The starting design is an antibody Fv modelled against a phage tail tube protein from Acetobacteraceae, sitting across several of its loops and the neighbouring strands.

Target: MAYQPGALAGTSYLTVGGLALPVVSGVGYGVSRSQKETLTGQDGVHGFSVKPIPGFIKAVVRDIAEISVAEFEAMEDVPVSLELANGKRISGNGMWCVGAIEVNSDEATIELRFEGPDVEET

Starting Fv: VH: EVQLVESGGGLVKPGGSLKLSCAASGFTFSLNQMSWVRQSPEKRLEWVATIDNLGLEDYYPDSVKGRFTISRDNAKNTLYLQMSSLRSDDTAIYYCTRDDILKQAMDYWGQGTILTVSS VL: DIVVTQSPKFMSTSAGDRVSITCKARQDIRKHLNWYQQKPGQSPKLLIYRASKRNTGVPDRFTGSGSGTDFTLTISSVQSEDVADYFCQQNFQYPLTFGAGTKLELK

Structure prediction before any mutation:
């Protein structure tokens, strides 16, 4: 495996649609899952319903790209992955941006949050 | 203006090796995923490799996996394709492409460089 | 691998005609389908991305539609500069795959 210029050992990356962005802080994720809700009426418990809970991937990244907050927020149906410094990977297909917030304009950092139906650890 | 200029094609015997280059200009190279796509003499298009903007991940179809390696030098704005164990069915025009994250598509293509693998 | 199948392979038409080219994916790819145009002697150029969005500089007569497995490229009034090969391409999952192409000629 060849060393890649611009990649630093121990640095985490958030990849959105093939664009790798260095992570500064704020890493979080939740795998996609289902939540059961108990159905109850005056005559007792009726059963349950299944409610899909989207997974999510979030991080504060160094905004090295010329992509605006509005352009990030418009992203839907994109692959997103998060590679942690220890080599663990969190990924999802069909992800959509639920928030893009400039955290510090002087440091060029932006907080990104994506949600999707297929977030998993790999 | 965006320009992608491929070079390094030529005539090679089966089993040989060759390295293609693609010089990029007119855009920030280190912010773009890049790909190689080849076109056979029958005009069929085949994707052959993709590399992310920093070179952390690369991807290949089974037809070239283990024989081709995509790489990039962001300091030189250059994309590479190292090819080995070449076969006659690798004969094609090889195009360098810029992949746009917002479009999720290859929005610029170079003019191509010709590889011929023949005895 | 997700095979995408184009039809027709060849189309001969008159200037001003409306033509349609279809691309069928073997499985649901949502809207992850692109269309490329390759004029004689030139490299491919992006026409349509995400099934229906025109790339910069693409004339209004080119329209992409569809989702899931069935996609269509329509040229509402064919002009002489539209003589080209047209390719669909899925980018839903690796390996990325192209259709076999449709050659459009004028009579």
């Amino acid at each position: 495996m060849a060393y890649q210029p611009g990649a630093l050992a121990g640095t985490s990356y958030l990849t959105v649609g093939g664009l790798a962005l260095p992570v500064v802080s704020g890493v979080g994720y939740g795998v996609s899952r289902s939540q059961k809700e108990t159905l109850t009426g005056q005559d007792g418990v009726h059963g349950f319903s299944v409610k899909p809970i989207p997974g999510f991937i979030k991080a504060v990244v160094r905004d090295i790209a010329e992509i605006s907050v509005a352009e990030f927020e418009a992203m839907e149906d994109v692959p997103v992955s998060l590679e942690l410094a220890n080599g663990k990977r969190i990924s999802g297909n069909g992800m959509w941006c639920v928030g893009a917030i400039e955290v510090n304009s002087d440091e060029a950092t932006i907080e990104l949050r994506f949600e999707g139906p297929d977030v998993e650890e790999t | 203006e965006v320009q992608l200029v491929e070079s390094g094609g030529g005539l090679v015997k089966p089993g040989g090796s060759l390295k293609l280059s693609c010089a990029a200009s007119g855009f920030t190279f280190s912010l773009n995923q890049m790909s190689w796509v080849r076109q056979s003499p029958e005009k069929r298009l085949e994707w052959v490799a993709t590399i992310d903007n920093l070179g952390l991940e690369d991807y290949y179809p089974d037809s070239v996996k283990g024989r081709f390696t995509i790489s990039r030098d962001n300091a030189k704005n250059t994309l590479y394709l190292q090819m080995s164990s070449l076969r006659s069915d690798d004969t094609a025009i090889y195009y360098c492409t810029r992949d746009d994250i917002l479009k999720q598509a290859m929005d610029y293509w170079g003019q191509g460089t010709i590889l011929t693998v023949s005895s | 691998d997700i095979v995408v199948t184009q039809s027709p392979k060849f189309m001969s038409t008159s200037a001003g005609d409306r033509v349609s080219i279809t691309c069928k994916a073997r499985q649901d790819i949502r809207k992850h389908l692109n269309w490329y145009q390759q004029k004689p002697g030139q490299s491919p150029k992006l026409l349509i991305y995400r099934a229906s969005k025109r790339n910069t500089g693409v004339p209004d007569r080119f329209t992409g539609s569809g989702s899931g497995t069935d996609f269509t490229l329509t040229i509402s009034s064919v002009q002489s500069e539209d003589v080209a090969d047209y390719f669909c391409q899925q980018n839903f999952q690796y390996p990325l795959t192209f259709g076999a192409g449709t050659k459009l000629e004028l009579k």

Numbering runs sequentially along each chain, without an antibody scheme. The structures and changes in binding described here are computed, not measured.

Heavy-chain Leu31 rests on target Ile64 and Ala65, and Gln33 on Gly18. In CDR-H2, Asn53 hydrogen-bonds to the backbone of target Ala20, Leu54 and Leu56 cover Tyr13, and Glu57 pairs with Arg89 near Glu83. In CDR-H3, Ile101 and Leu102 lie against a largely hydrophobic patch including target Leu19, Ile67 and Met75, while Gln104 bonds to the Gly17 backbone. Light-chain Arg30 and His32 hold target Asp77, and Arg50 bonds to the Glu76 backbone.

At first look, heavy-chain D52I, N53E, E57Y and L102E seem to hurt predicted binding badly. No reliable pose emerges, so the cause is a guess, but the variant gives up the salt bridge to target Arg89 and puts a carboxylate where a leucine met Glu71 and Met75.

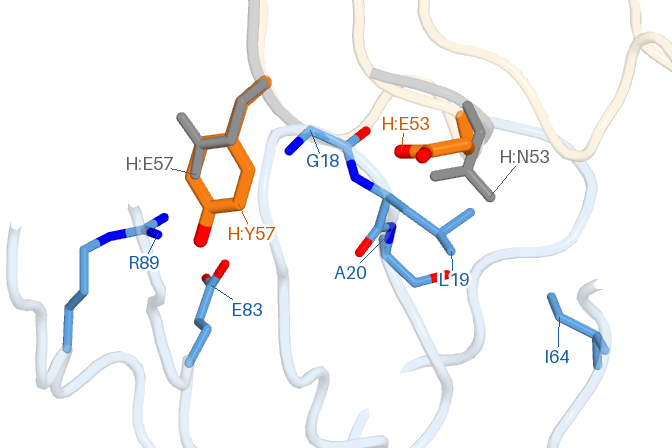
Heavy-chain N53E and E57Y laid onto the earlier pose, with old side chains gray, new ones orange, and target residues including Ala20 and Arg89 blue. Dashes in these pictures mark polar contacts in a single prediction; only those that persist from model to model count as bonds in the text.

With heavy-chain L31I, Q33F and G55Q plus light-chain H32K, the computed strength of binding shrinks sharply. The model cannot place this Fv with confidence. A phenyl ring may crowd target Gly18, or lysine may fail to reproduce the histidine's bonds to Asp77.

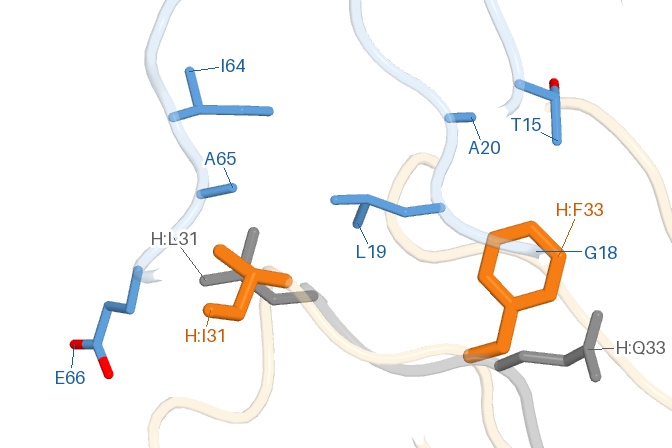
Heavy-chain L31I and Q33F near target Gly18, Ile64 and Ala65.

The variant with heavy-chain D52N and I101V is predicted to bind more tightly than the baseline, and takes its place. Valine keeps target Gly17 and Leu19 but lets go of Val16, Ile67 and Met75, while Asn52 only grazes Gly18 and Ala20. The contacts do not explain the gain, though removing a charge beside the interface could help.

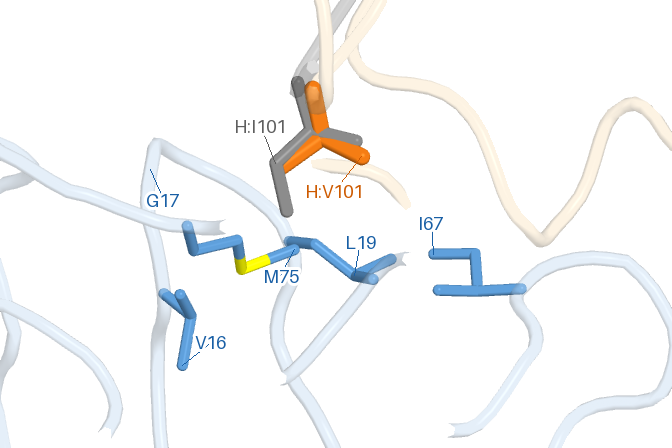
Heavy-chain I101V among target Val16, Gly17, Leu19, Ile67 and Met75.

The outcome of heavy-chain N53G, L56N and Q104L with light-chain R50H is a large predicted loss of binding. The side chains that bonded to the backbone of target Ala20, Gly17 and Glu76 all change at once, which may be why no dependable pose is found.

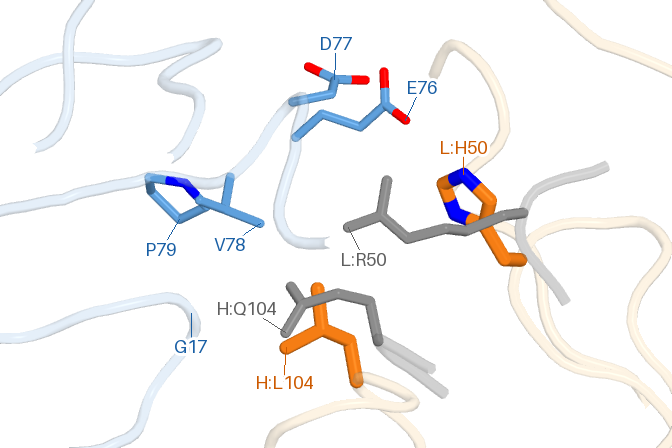
Heavy-chain Q104L and light-chain R50H near target Gly17, Glu76 and Asp77.

Next come heavy-chain L31E, E57I and L102F with light-chain R30L, a steep regression from the baseline in modelled binding. The pose is uncertain. Salt bridges to target Asp77 and Arg89 both become impossible, although no single mutation can be blamed.

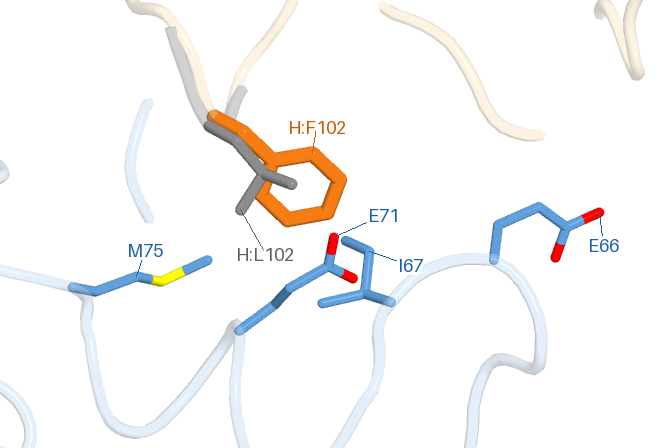
Heavy-chain L102F laid onto the earlier pose, near target Ile67, Glu71 and Met75.

For heavy-chain N52D, E57K and L102Y with light-chain N91S, predicted affinity decreases. Tyr102 reaches beyond target Glu71 to Phe72 and Met75, yet light-chain Arg30 stops packing against Asp77. Heavy-chain Lys57 pairs with target Glu83 but now faces a like charge in Arg89, and light-chain position 91 stays out of contact. Extra aromatic packing evidently does not rescue this combination.

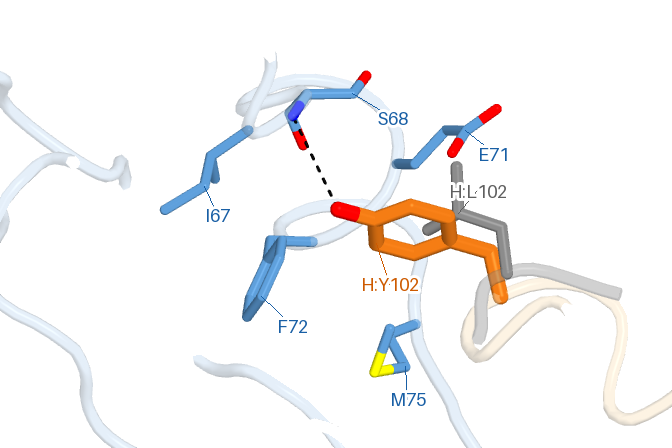
Heavy-chain L102Y beside target Glu71, Phe72 and Met75.

On a quick pass, heavy-chain L31E and Q33L seem to help predicted binding, and both enter the baseline. Where glutamine only brushed target Gly18, Leu33 packs against Gly18 and Leu19, a plausible hydrophobic gain. Glu31 lies on target Ile64 and Ala65 despite the nearby charge of Glu66, and heavy-chain Leu54 picks up Ile64. Glu31 also featured in the preceding steep loss, so it is clearly tolerable in other company.

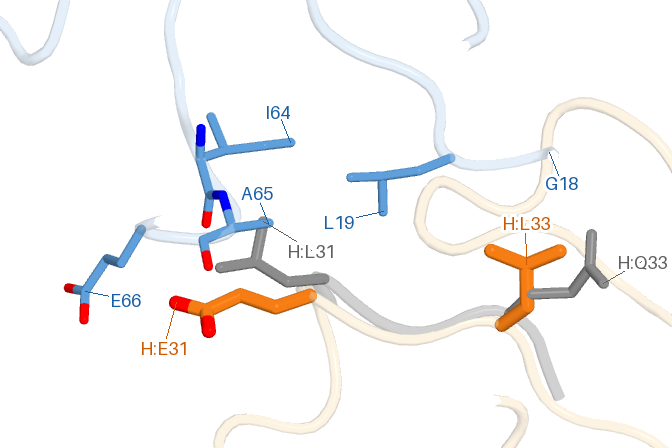
Heavy-chain L31E and Q33L near target Gly18, Leu19, Ile64 and Glu66.

With heavy-chain T28I and G55A, the computed strength of binding persists, and the baseline stays. Neither position had a steady contact. Ile28 merely skims target Glu66, and Ala55 adds none.

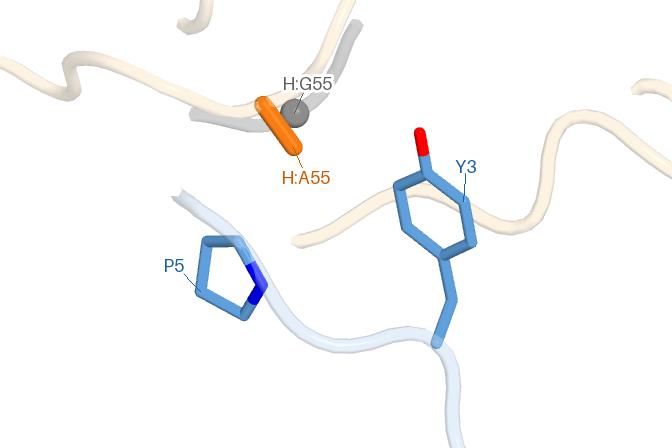
Heavy-chain G55A near target Tyr3 and Pro5.

The complex with heavy-chain N53F and light-chain R30T is expected to be far weaker than the baseline's. No trustworthy pose remains. Phenylalanine has no side-chain donor for the backbone of target Ala20, and threonine cannot form a salt bridge with Asp77; either loss could be responsible.

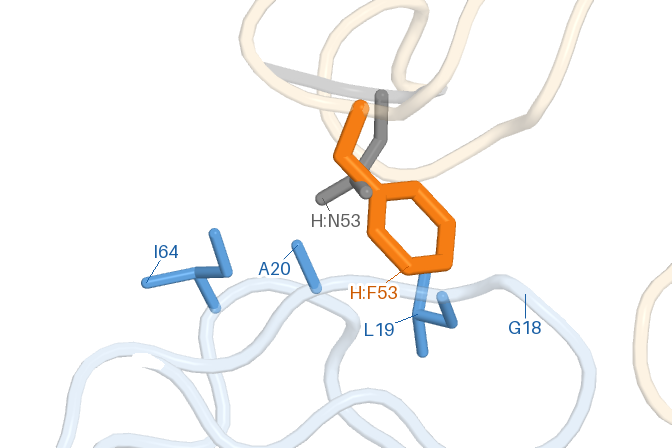
Heavy-chain N53F laid onto the earlier pose, near target Leu19 and Ala20.

Heavy-chain E31N, N53S, L54V and L56I result in a large loss of predicted binding. Ser53 keeps the bond to target Ala20 and adds a backbone bond to Gly18, and Ile56 reaches Leu8. However, Asn31 and Val54 both lose target Ile64, heavy-chain Leu33 leaves Leu19, and Gln104 leaves Gly17. The shorter side chains appear to loosen the surrounding fit, even with the Ala20 bond intact.

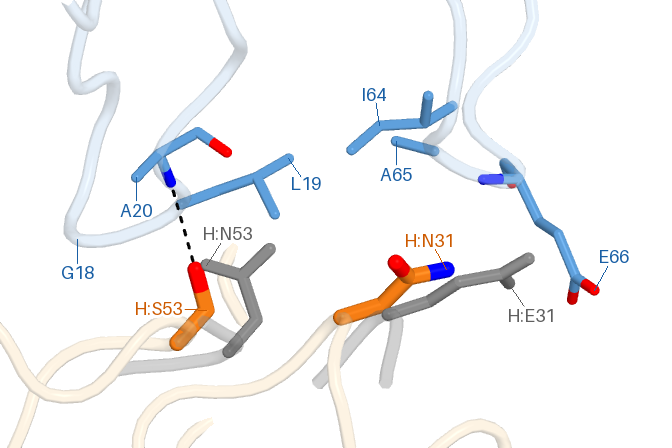
Heavy-chain N53S and E31N near target Gly18, Ala20, Ile64 and Ala65.

Heavy-chain L54K and Q104R with light-chain R30Y and R50T mark a severe computed regression. The Fv has no convincing placement. Likely liabilities are a charge where leucine covered target Tyr13, Ala20 and Ile64, and the removal of both arginines facing the acidic Glu76 and Asp77.

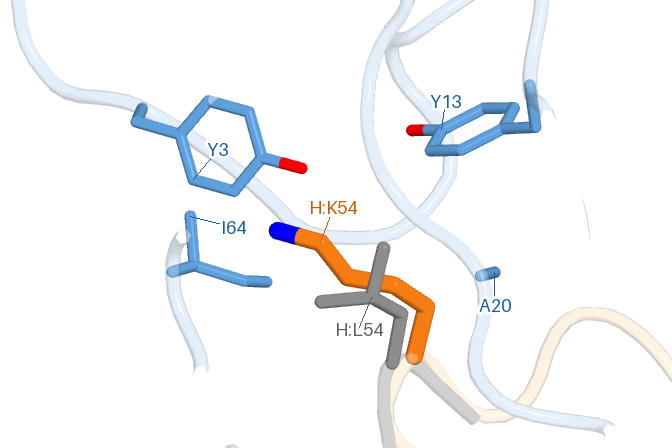
Heavy-chain L54K near target Tyr13, Ala20 and Ile64.

With heavy-chain E31Y and L33S, predicted affinity is maintained, and neither is kept. Tyr31 removes the like charge near target Glu66, packs there and bonds to the Ile64 backbone. Ser33 trades leucine's packing for a bond to the Gly18 backbone, and heavy-chain Leu54 gains Pro22. The gains and losses may cancel.

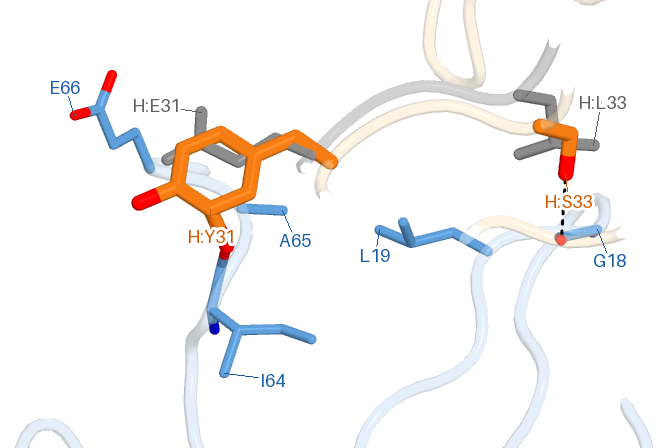
Heavy-chain E31Y and L33S near target Gly18, Leu19, Ile64 and Glu66.

At a glance, heavy-chain E31Q, L33M, N52D and E57S seem to hurt modelled binding. Gln31 bonds to the backbone of target Ile64 and Glu66, but Met33 loses Leu19 and Ser57 gives up Arg89. Both variants restoring Asp52 fall behind, which suggests a preference for the neutral amide without isolating it.

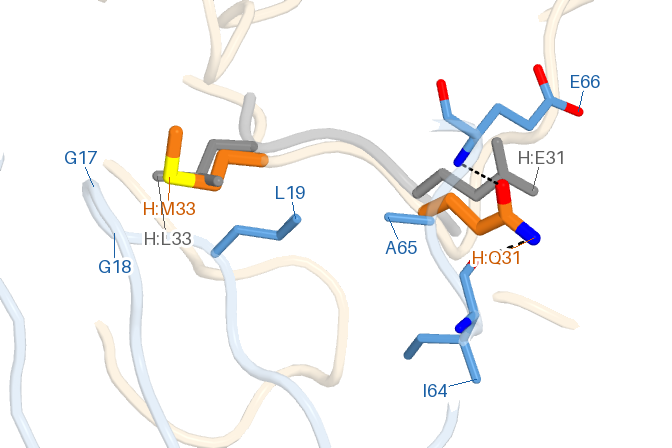
Heavy-chain E31Q and L33M near target Gly18, Leu19, Ile64 and Glu66.

For heavy-chain E57A and L102I, the expected strength of binding holds, leaving the baseline in place. Ile102 only brushes target Ile67, Glu71 and Met75, where leucine packed on Glu71. Ala57 drops the Arg89 salt bridge, which therefore looks dispensable, perhaps because repulsion from Glu83 offset it.

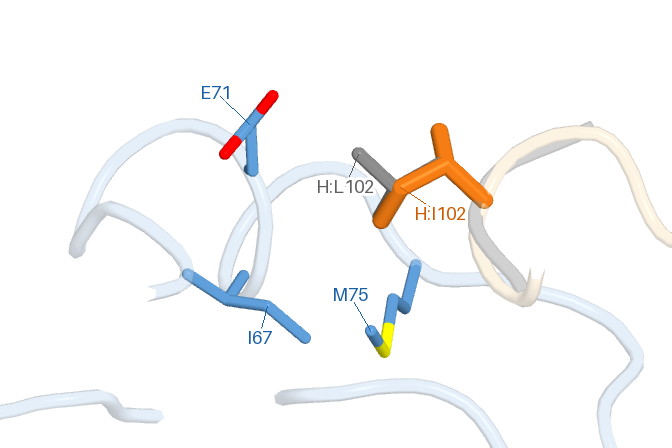
Heavy-chain L102I near target Ile67, Glu71 and Met75.

The variant with heavy-chain L33V and L56W is predicted to bind about as tightly as the baseline, and is not carried forward. Tryptophan spreads from target Tyr13 to Leu8, Ala20 and Glu83, but Val33 no longer reaches Leu19 and heavy-chain Leu54 loses Ile64. The wider coverage may simply repay those losses.

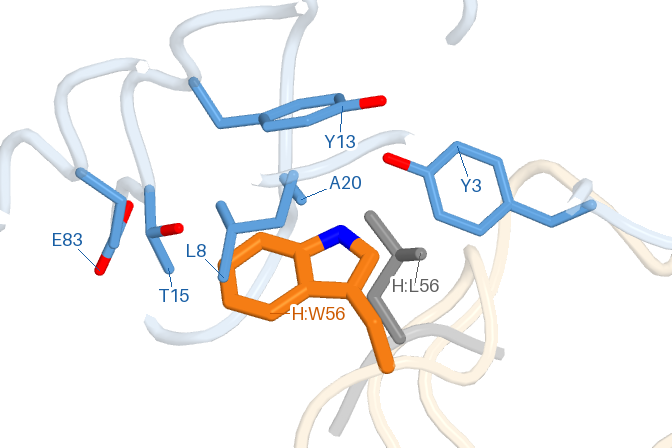
Heavy-chain L56W among target Leu8, Tyr13, Ala20 and Glu83.

The outcome of heavy-chain N32F, G55A, E57D and D100S is a predicted gain in binding, and all are kept. Phe32 packs against target Glu66, which asparagine did not hold, and the unchanged heavy-chain Thr28 now packs and hydrogen-bonds there too. Ala55, Asp57 and Ser100 make no steady contact, while heavy-chain Leu54 loses target Ile64 and Gln104 its packing on Gly17. The new hold on Glu66 is the likeliest explanation, though no mutation is isolated.

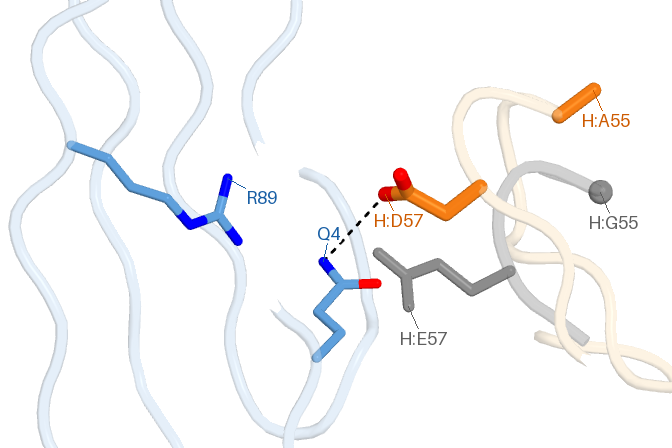
Heavy-chain E57D and G55A with target Gln4 and Arg89.

This is the best design of the run, with a confidently modelled interface and far better predicted binding than the start. It carries heavy-chain L31E, N32F, Q33L, D52N, G55A, E57D, D100S and I101V, with the light chain unchanged.

Final Fv: VH: EVQLVESGGGLVKPGGSLKLSCAASGFTFSEFLMSWVRQSPEKRLEWVATINNLALDDYYPDSVKGRFTISRDNAKNTLYLQMSSLRSDDTAIYYCTRDSVLKQAMDYWGQGTILTVSS VL: DIVVTQSPKFMSTSAGDRVSITCKARQDIRKHLNWYQQKPGQSPKLLIYRASKRNTGVPDRFTGSGSGTDFTLTISSVQSEDVADYFCQQNFQYPLTFGAGTKLELK

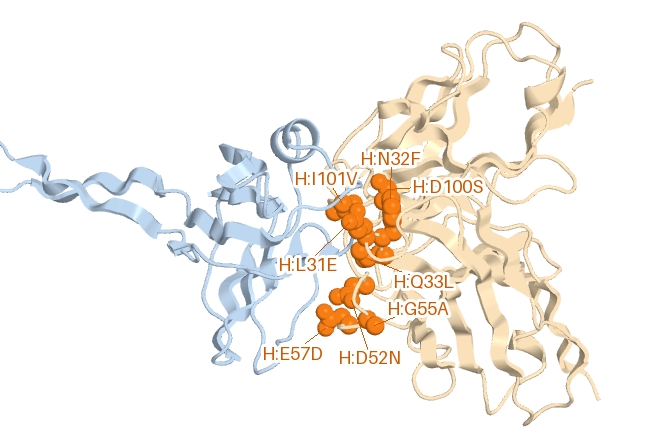
The final complex, target pale blue and Fv pale orange, with side chains that differ from the start as orange spheres.

For this target, the predictions favor hydrophobic packing flanked by polar anchors. Heavy-chain Leu33 and Val101 suit the target's Gly17 to Leu19 stretch, Leu54 and Leu56 cover Tyr13, and a medium aliphatic residue at 102 fits beside Ile67 and Glu71. Target Glu66 is best met by heavy-chain Thr28 and Phe32, with position 31 accepting glutamate or, alongside Ser33, tyrosine. A neutral asparagine looks preferable at heavy-chain 52, and position 57 needs no salt bridge.

The anchors to preserve are heavy-chain Asn53 on the Ala20 backbone and light-chain Arg30, His32 and Arg50 on Glu76 and Asp77. Every variant altering one of them, or heavy-chain Leu54 or Gln104, is predicted to bind far worse, though always alongside other mutations. The models argue against stripping those donors and positive charges, or putting charge into the hydrophobic contacts at heavy-chain 54 and 102, and they give little reason to add bulk merely to touch more of the target.